The target is an arrestin-like N-terminal domain-containing protein from Bacteroidota, possibly a single domain of it. Its site spans several strands, with mixed aromatic and charged side chains, and a largely hydrophobic helical patch.

Target sequence: MIGKVKNFLGIESVKIEIDIPDRIPYDISFLAGKIIVSSKSKQTIKKITIKLIERYVRGRGKNKLINEYTVGIVEFSKPFKLEAGKSMEFSFKMPIKIVQSEMDKIGSKNFVSKGFVKIMKKLNNVKSQFRIEATAKVAGNAIPPLTKKEIKVIF

The starting design is an 84-residue minibinder: QIVKVYKPDPHYEQDKKEVGRLLMMRIIIILALLALAAAGGPGSAALAAYLIEQANEYFDEAQRELQDEYEREKREEEDDDDDD

Co-folded model of the target and the binder:
Amino acid sequence: MIGKVKNFLGIESVKIEIDIPDRIPYDISFLAGKIIVSSKSKQTIKKITIKLIERYVRGRGKNKLINEYTVGIVEFSKPFKLEAGKSMEFSFKMPIKIVQSEMDKIGSKNFVSKGFVKIMKKLNNVKSQFRIEATAKVAGNAIPPLTKKEIKVIF
Amino acid sequence: QIVKVYKPDPHYEQDKKEVGRLLMMRIIIILALLALAAAGGPGSAALAAYLIEQANEYFDEAQRELQDEYEREKREEEDDDDDD
């Protein structure tokens, strides 16, 4: 009884591990990586969704604004069964197009402009943070498992 | 396996460009006002401080309006996808 309720809520359900590079250049067309899906109990996985998210922050305090952009998305739609104590690997190649900010374009011209742009970003509290999110739709679970992993983008 | 590749957020490039343009405009205007303050006397410094405050309020509002528009467009995009 308690175990079925925990599984329905997704508490003791599927685990997702994300294997990606720590750093990527901004101008690549694809992000390649792997995910490893495992479970303590037998589960049916209906689909897996992998997203690259840019969290773009500017401003401070009450004027702080955060936009989250979906930069790329890949979905594995074929259902499969995951046996208790087993894992499966999925290699992905995500098409992406990272948008370079106007300040980053100016800062890429030379060392002096790069230093100046860094100061201006700090004064305006401008941050660009990237993460991979991997989630799975699990049969019988109301709450899909979700794993997030930060990745650094080099402009 | 069936791999489905969705297009990225269709508003991503345009929104980030518009946000970036407002940030660039704010920086340029504030730098010009600071230069005026440094070059002028005490009255110029006081005027520049006032104008910097007004510019900051304007650009904060403009950024909030862009964020509201983006969030509205993103919700509309997600509603369309839920039908799948």
């Amino acid at each position: 009884m308690i175990g079925k309720v925990k599984n329905f809520l997704g508490i003791e359900s599927v685990k997702i591990e994300i294997d990606i590079p720590d750093r990527i250049p901004y101008d690549i067309s694809f992000l390649a990586g792997k995910i490893i899906v495992s479970s303590k109990s037998k589960q049916t996985i209906k689909k897996i969704t992998i997203k690259l998210i840019e969290r773009y922050v500017r401003g401070r305090g009450k004027n702080k604004l955060i936009n989250e952009y979906t930069v790329g998305i890949v979905e594995f739609s074929k259902p499969f069964k995951l046996e208790a104590g087993k894992s499966m690997e999925f290699s992905f190649k995500m098409p992406i197009k990272i948008v370079q900010s106007e300040m980053d374009k100016i800062g890429s011209k030379n060392f002096v402009s790069k230093g100046f742009v860094k100061i201006m970003k700090k004064l305006n509290n401008v941050k660009s943070q990237f993460r991979i999110e991997a989630t799975a739709k699990v049969a019988g679970n109301a709450i899909p498992p979700l794993t997030k992993k930060e990745i650094k983008v080099i402009f | 396996q069936i791999v489905k590749v969705y297009k990225p957020d269709p508003h991503y490039e345009q929104d980030k460009k518009e946000v970036g343009r407002l940030l660039m405009m704010r920086i340029i205007i504030i730098l010009a006002l600071l230069a005026l303050a440094a070059a002028g006397g005490p009255g110029s410094a006081a005027l520049a401080a006032y104008l910097i405050e007004q510019a900051n309020e304007y650009f904060d509002e403009a950024q909030r309006e862009l964020q509201d528009e983006y969030e509205r467009e993103k919700r509309e995009e997600e509603d369309d996808d839920d039908d799948d």

The binder's N-terminal loop runs along the target strand around Ile73. Helix 1 reaches from target Tyr69 to Met120, and helix 2 sits near target Leu65. All structures and binding effects here are computed, and none of these binders has been made or assayed.

## Asparagine at 67

The first variant puts asparagine in place of Gln67, a helix 2 residue that hydrogen-bonds to target Arg58, Asn67 and the Ile66 backbone and rests against Leu65. It ranks worse than the starting baseline. The shorter amide keeps target Leu65 and Asn67 but loses Arg58 and Ile66, probably for lack of reach.

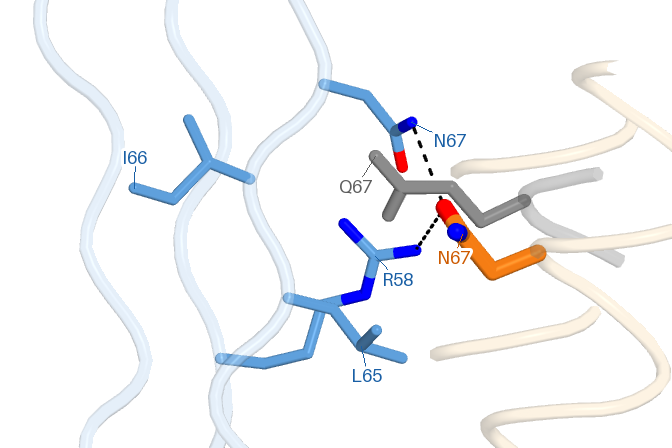
Asparagine (orange) in place of binder Gln67 (gray), with target Arg58, Leu65, Ile66 and Asn67 (blue). Here and below, any dashes link polar atoms that lie close in one sampled model; the text counts only contacts that most of the models share.

## Histidine at 12

Helix 1 takes histidine in place of Tyr12, which nestles among target Glu54, Tyr69, Val71 and Val99, hydrogen-bonding to Glu54 and the Val99 backbone. The mutation is predicted to diminish binding. Histidine's placement is uncertain, though a smaller ring plausibly cannot span these partners.

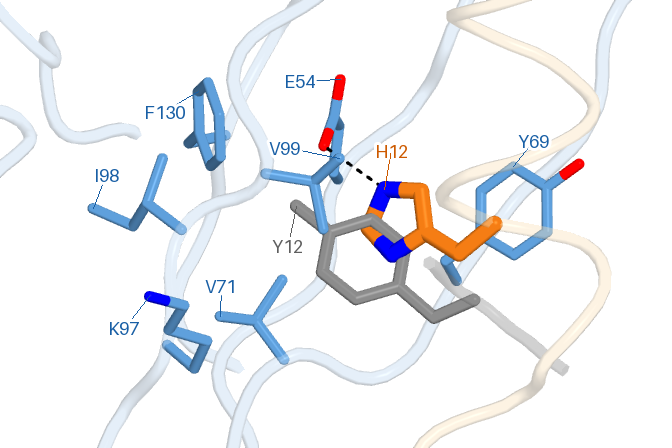
Histidine in place of Tyr12, with target Glu54, Tyr69, Val71 and Val99.

## Valine at 2

This variant has valine in place of Ile2, a loop residue whose backbone pairs with that of target Ser77. It is predicted to be tolerated, and the baseline stays. The hydrogen bond persists, as expected of a main-chain contact.

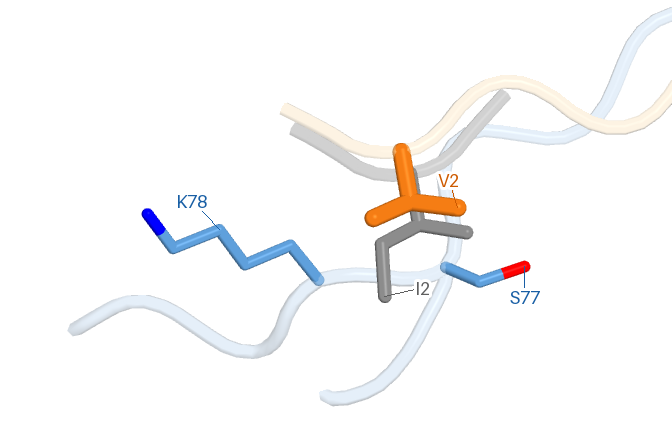
Valine in place of Ile2, with target Ser77 and Lys78.

## Phenylalanine at 70

Binder Tyr70, in helix 2, lies against target Tyr69 and hydrogen-bonds to the Glu68 backbone. With phenylalanine in place of Tyr70, the design ranks worse. The new ring cannot be placed reliably, so the missing hydroxyl is only a possible cause.

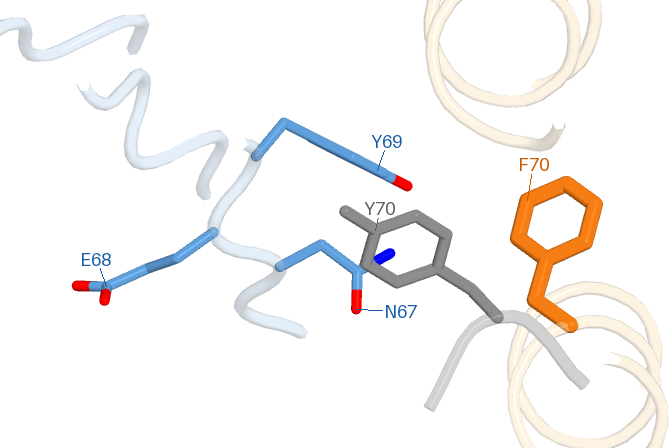
Phenylalanine in place of Tyr70, with target Glu68 and Tyr69.

## Histidine at 9

The loop receives histidine in place of Asp9, which touches target Thr70 and shares a backbone hydrogen bond with it. This is predicted to be damaging. Histidine only grazes Thr70, suggesting that the side chain influences how the loop settles against the strand.

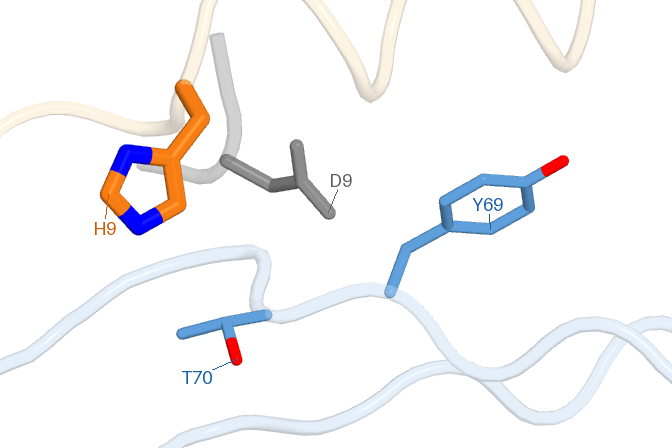
Histidine in place of Asp9, with target Tyr69 and Thr70.

## Serine at 27

Helix 1 receives serine in place of Ile27, which leans on target Met103 and Met120. The mutation is predicted to boost binding and joins the baseline. Serine keeps Met120 and hydrogen-bonds to target Asn124, as the backbone of binder Leu23 now does too. Binder Met24 and Leu31 gain contact with target Met120 and Ile119, respectively. A small polar residue may let the helix seat better at this patch's polar edge.

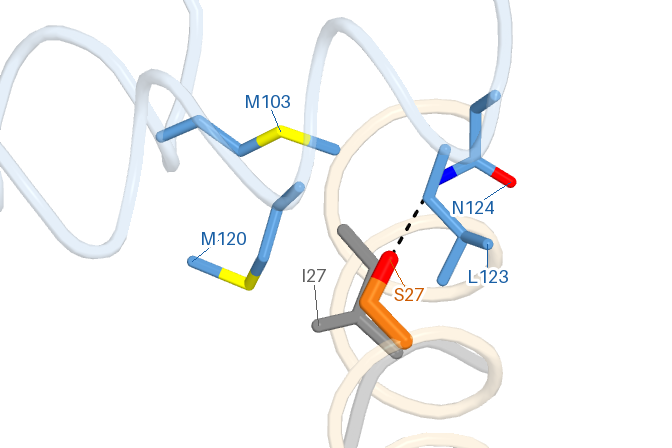
Serine in place of Ile27, with target Met103, Met120 and Asn124.

## Alanine at 23

Next comes alanine in place of Leu23, a helix 1 residue touching target Arg58, Met103 and Asn124. The variant ranks worse than the Ser27 baseline. Alanine retains Met103 and Asn124 but seems too short for Arg58. The binder's N-terminus also loses contacts, with no obvious link.

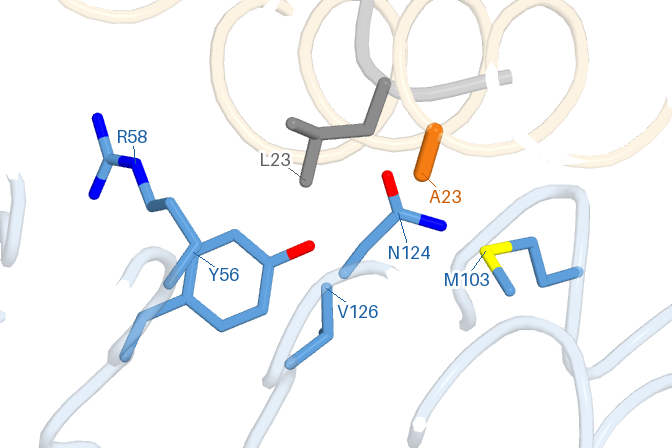
Alanine in place of Leu23, with target Arg58, Met103 and Asn124.

## Glutamate at 67

Glutamate in place of Gln67 adds charge where the binder hydrogen-bonds to target Arg58 and Asn67 and touches Leu65. It is predicted to diminish binding. Glutamate keeps those partners and forms a salt bridge with Arg58, so the contacts do not explain the result. Stripping water from the charge may cost more than the pairing returns.

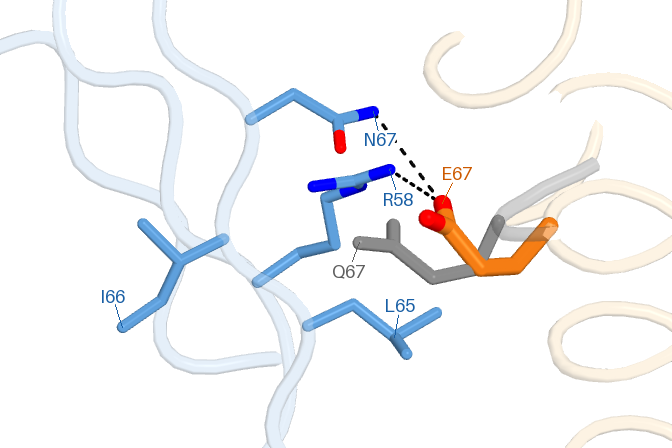
Glutamate in place of Gln67, with target Arg58, Leu65 and Asn67.

## Arginine at 19

In helix 1, Val19 sits against target Tyr56 and Arg58. Arginine in place of Val19 is predicted to be damaging. That packing gives way to a positive charge beside Arg58, and repulsion likely outweighs a new salt bridge from binder Asp15 to the same arginine. Some of the binder's N-terminal contacts also disappear.

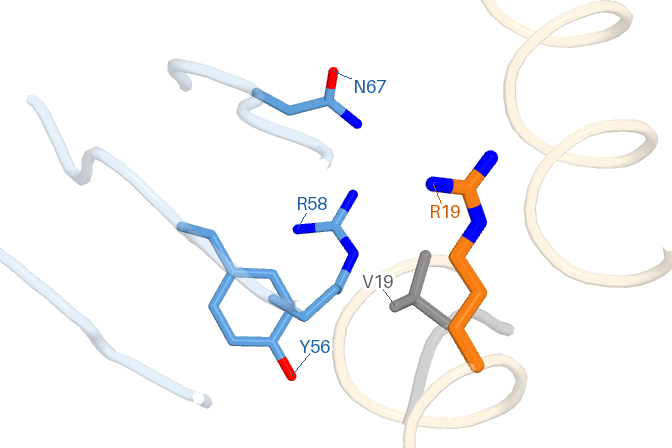
Arginine in place of Val19, with target Tyr56 and Arg58.

## Arginine at 12

This variant carries arginine in place of Tyr12, the ring lodged among target Glu54, Tyr69, Val71 and Val99. It ranks worse. Arginine keeps only Tyr69 and bonds to the target's Lys97 backbone. Together with histidine, this suggests that the position needs tyrosine's combination of ring and hydroxyl.

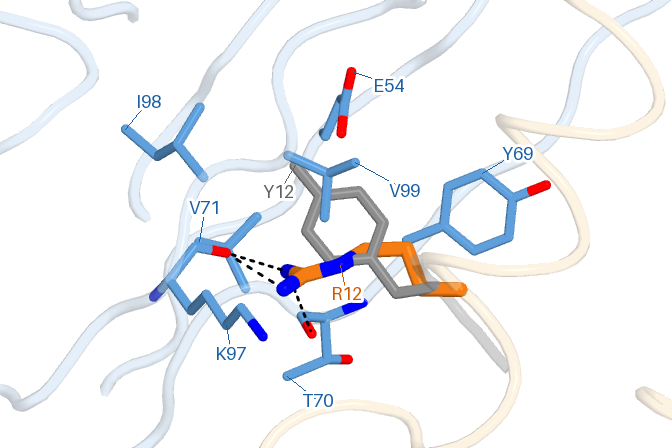
Arginine in place of Tyr12, with target Glu54, Tyr69, Lys97 and Val99.

## Tryptophan at 24

Helix 1 takes tryptophan in place of Met24, which contacts target Ile106 and Met120. The design ranks far worse. Tryptophan reaches target Met103, Ile106, Phe116 and Val117, but binder Leu23 loses its hold on Met103 and its backbone bond to target Asn124. The rigid bulk probably unseats the helix despite its own added contacts.

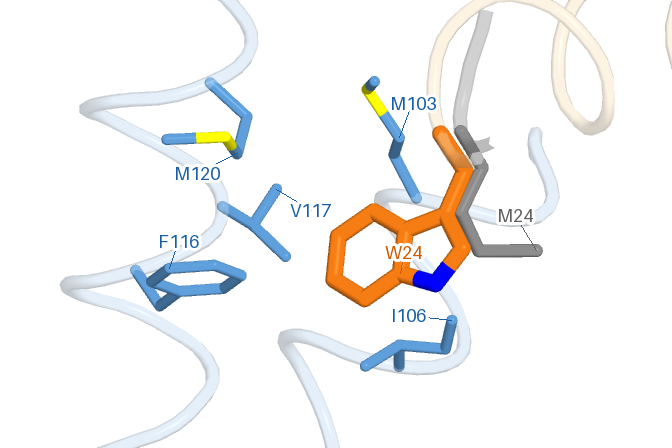
Tryptophan in place of Met24, with target Met103, Ile106, Phe116 and Met120.

## Lysine at 9

Lysine in place of Asp9 reverses the charge where the binder's backbone pairs with target Thr70. It is predicted to diminish binding sharply. No dependable geometry emerges to explain this, though the histidine and lysine results both fit a role for aspartate in shaping the loop just before helix 1.

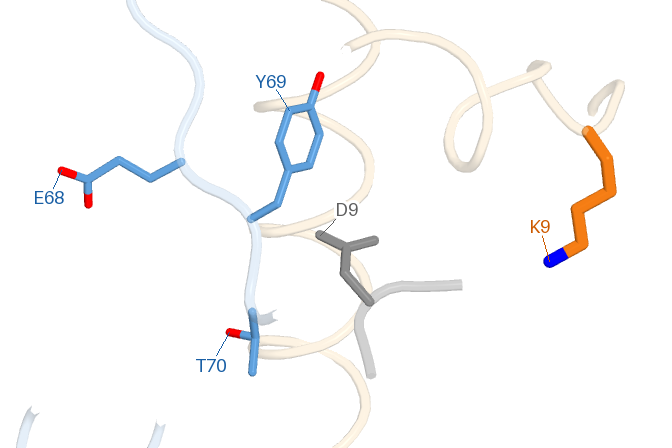
Lysine in place of Asp9, overlaid on the baseline's pose, with target Glu68, Tyr69 and Thr70.

## Threonine at 3

The loop takes threonine in place of Val3, which rests on target Phe76. The variant ranks about level and is not carried forward. Threonine merely brushes target Val74, Glu75 and Phe76, so valine's packing probably contributes little.

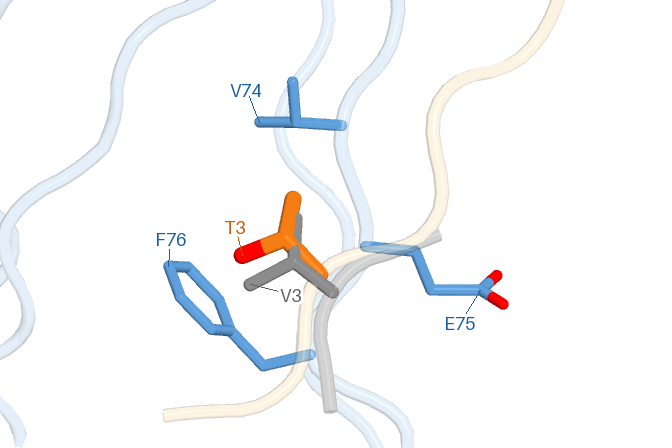
Threonine in place of Val3, with target Val74, Glu75 and Phe76.

## Lysine at 6

Binder Tyr6 lies across target Ile73 and Glu75, pairing backbones with the former and hydrogen-bonding to the latter. Lysine in place of Tyr6 is predicted to be advantageous and enters the baseline. Lysine preserves the packing and backbone bond while forming a salt bridge with Glu75, and binder Glu13 gains one with target Lys97. Charge pairing at no loss of packing is the likely benefit.

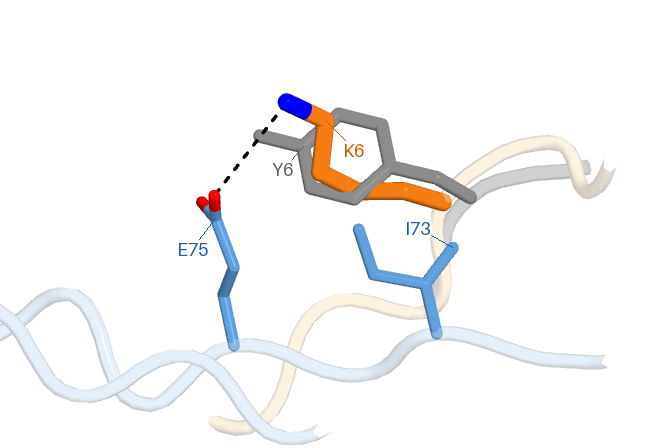
Lysine in place of Tyr6, with target Ile73 and Glu75.

## Valine at 16

Helix 1 receives valine in place of Lys16, which forms a salt bridge with target Glu54, touches Tyr56, Tyr69 and Val99, and bonds to the Val99 backbone. The mutation is predicted to be tolerated, and the baseline keeps lysine. Valine contacts target Tyr69, Val99 and Ser101; perhaps this packing offsets the lost polar bonds.

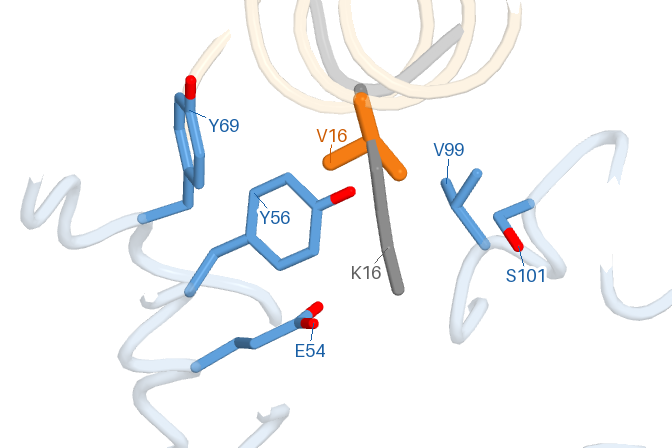
Valine in place of Lys16, with target Glu54, Tyr69, Val99 and Ser101.

## Histidine at 15

This variant has histidine in place of Asp15, a helix 1 residue that hydrogen-bonds to target Asn67 and Tyr69 and lies against the latter. It ranks better and becomes the baseline. Histidine keeps both Tyr69 interactions but drops Asn67. Binder Lys17 gains contact with target Val99, while binder Asp9, Val19 and Met24 each lose some packing. A ring may suit Tyr69 better, but the contacts give no clear explanation.

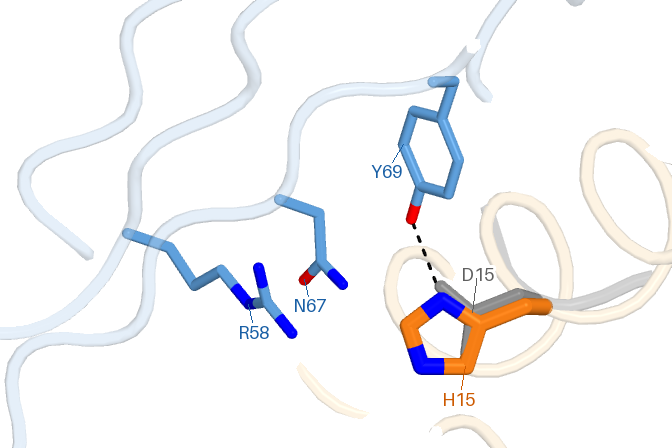
Histidine in place of Asp15, with target Arg58, Asn67 and Tyr69.

## The resulting design

The best design combines Lys6, His15 and Ser27, and ranks far better than the start, with a confidently predicted interface.

Final sequence: QIVKVKKPDPHYEQHKKEVGRLLMMRSIIILALLALAAAGGPGSAALAAYLIEQANEYFDEAQRELQDEYEREKREEEDDDDDD

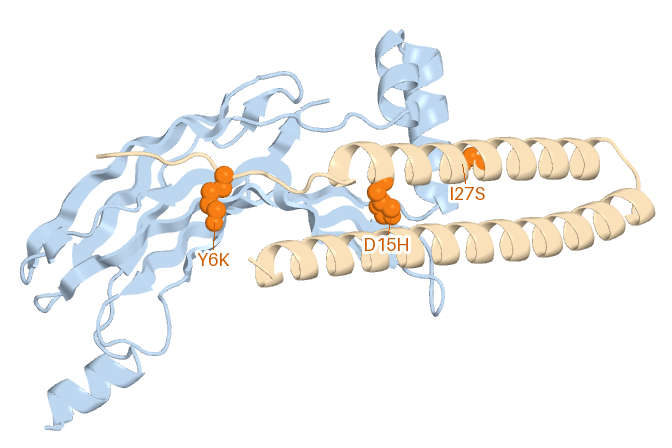
The final complex, with the target pale blue, the binder pale orange, and binder Lys6, His15 and Ser27 as orange spheres.

The predictions favor a binder that keeps Asp9 beside target Thr70 and anchors helix 1 with Tyr12 between target Glu54 and Val99. Along that helix they prefer histidine at 15, aliphatic side chains at 19 and 23 against target Arg58, flexible methionine at 24, and small, polar serine at 27 facing target Asn124. Lysine at 6 complements target Glu75, and helix 2 does best with Gln67 and Tyr70. Binder positions 2, 3 and 16 each tolerate the one substitution tried.

The computed results argue most strongly against tryptophan's bulk at 24 and lysine at 9. They also discourage positive charge at 19, shorter side chains at 23 or 67, and an acid at 67, even though it forms a salt bridge.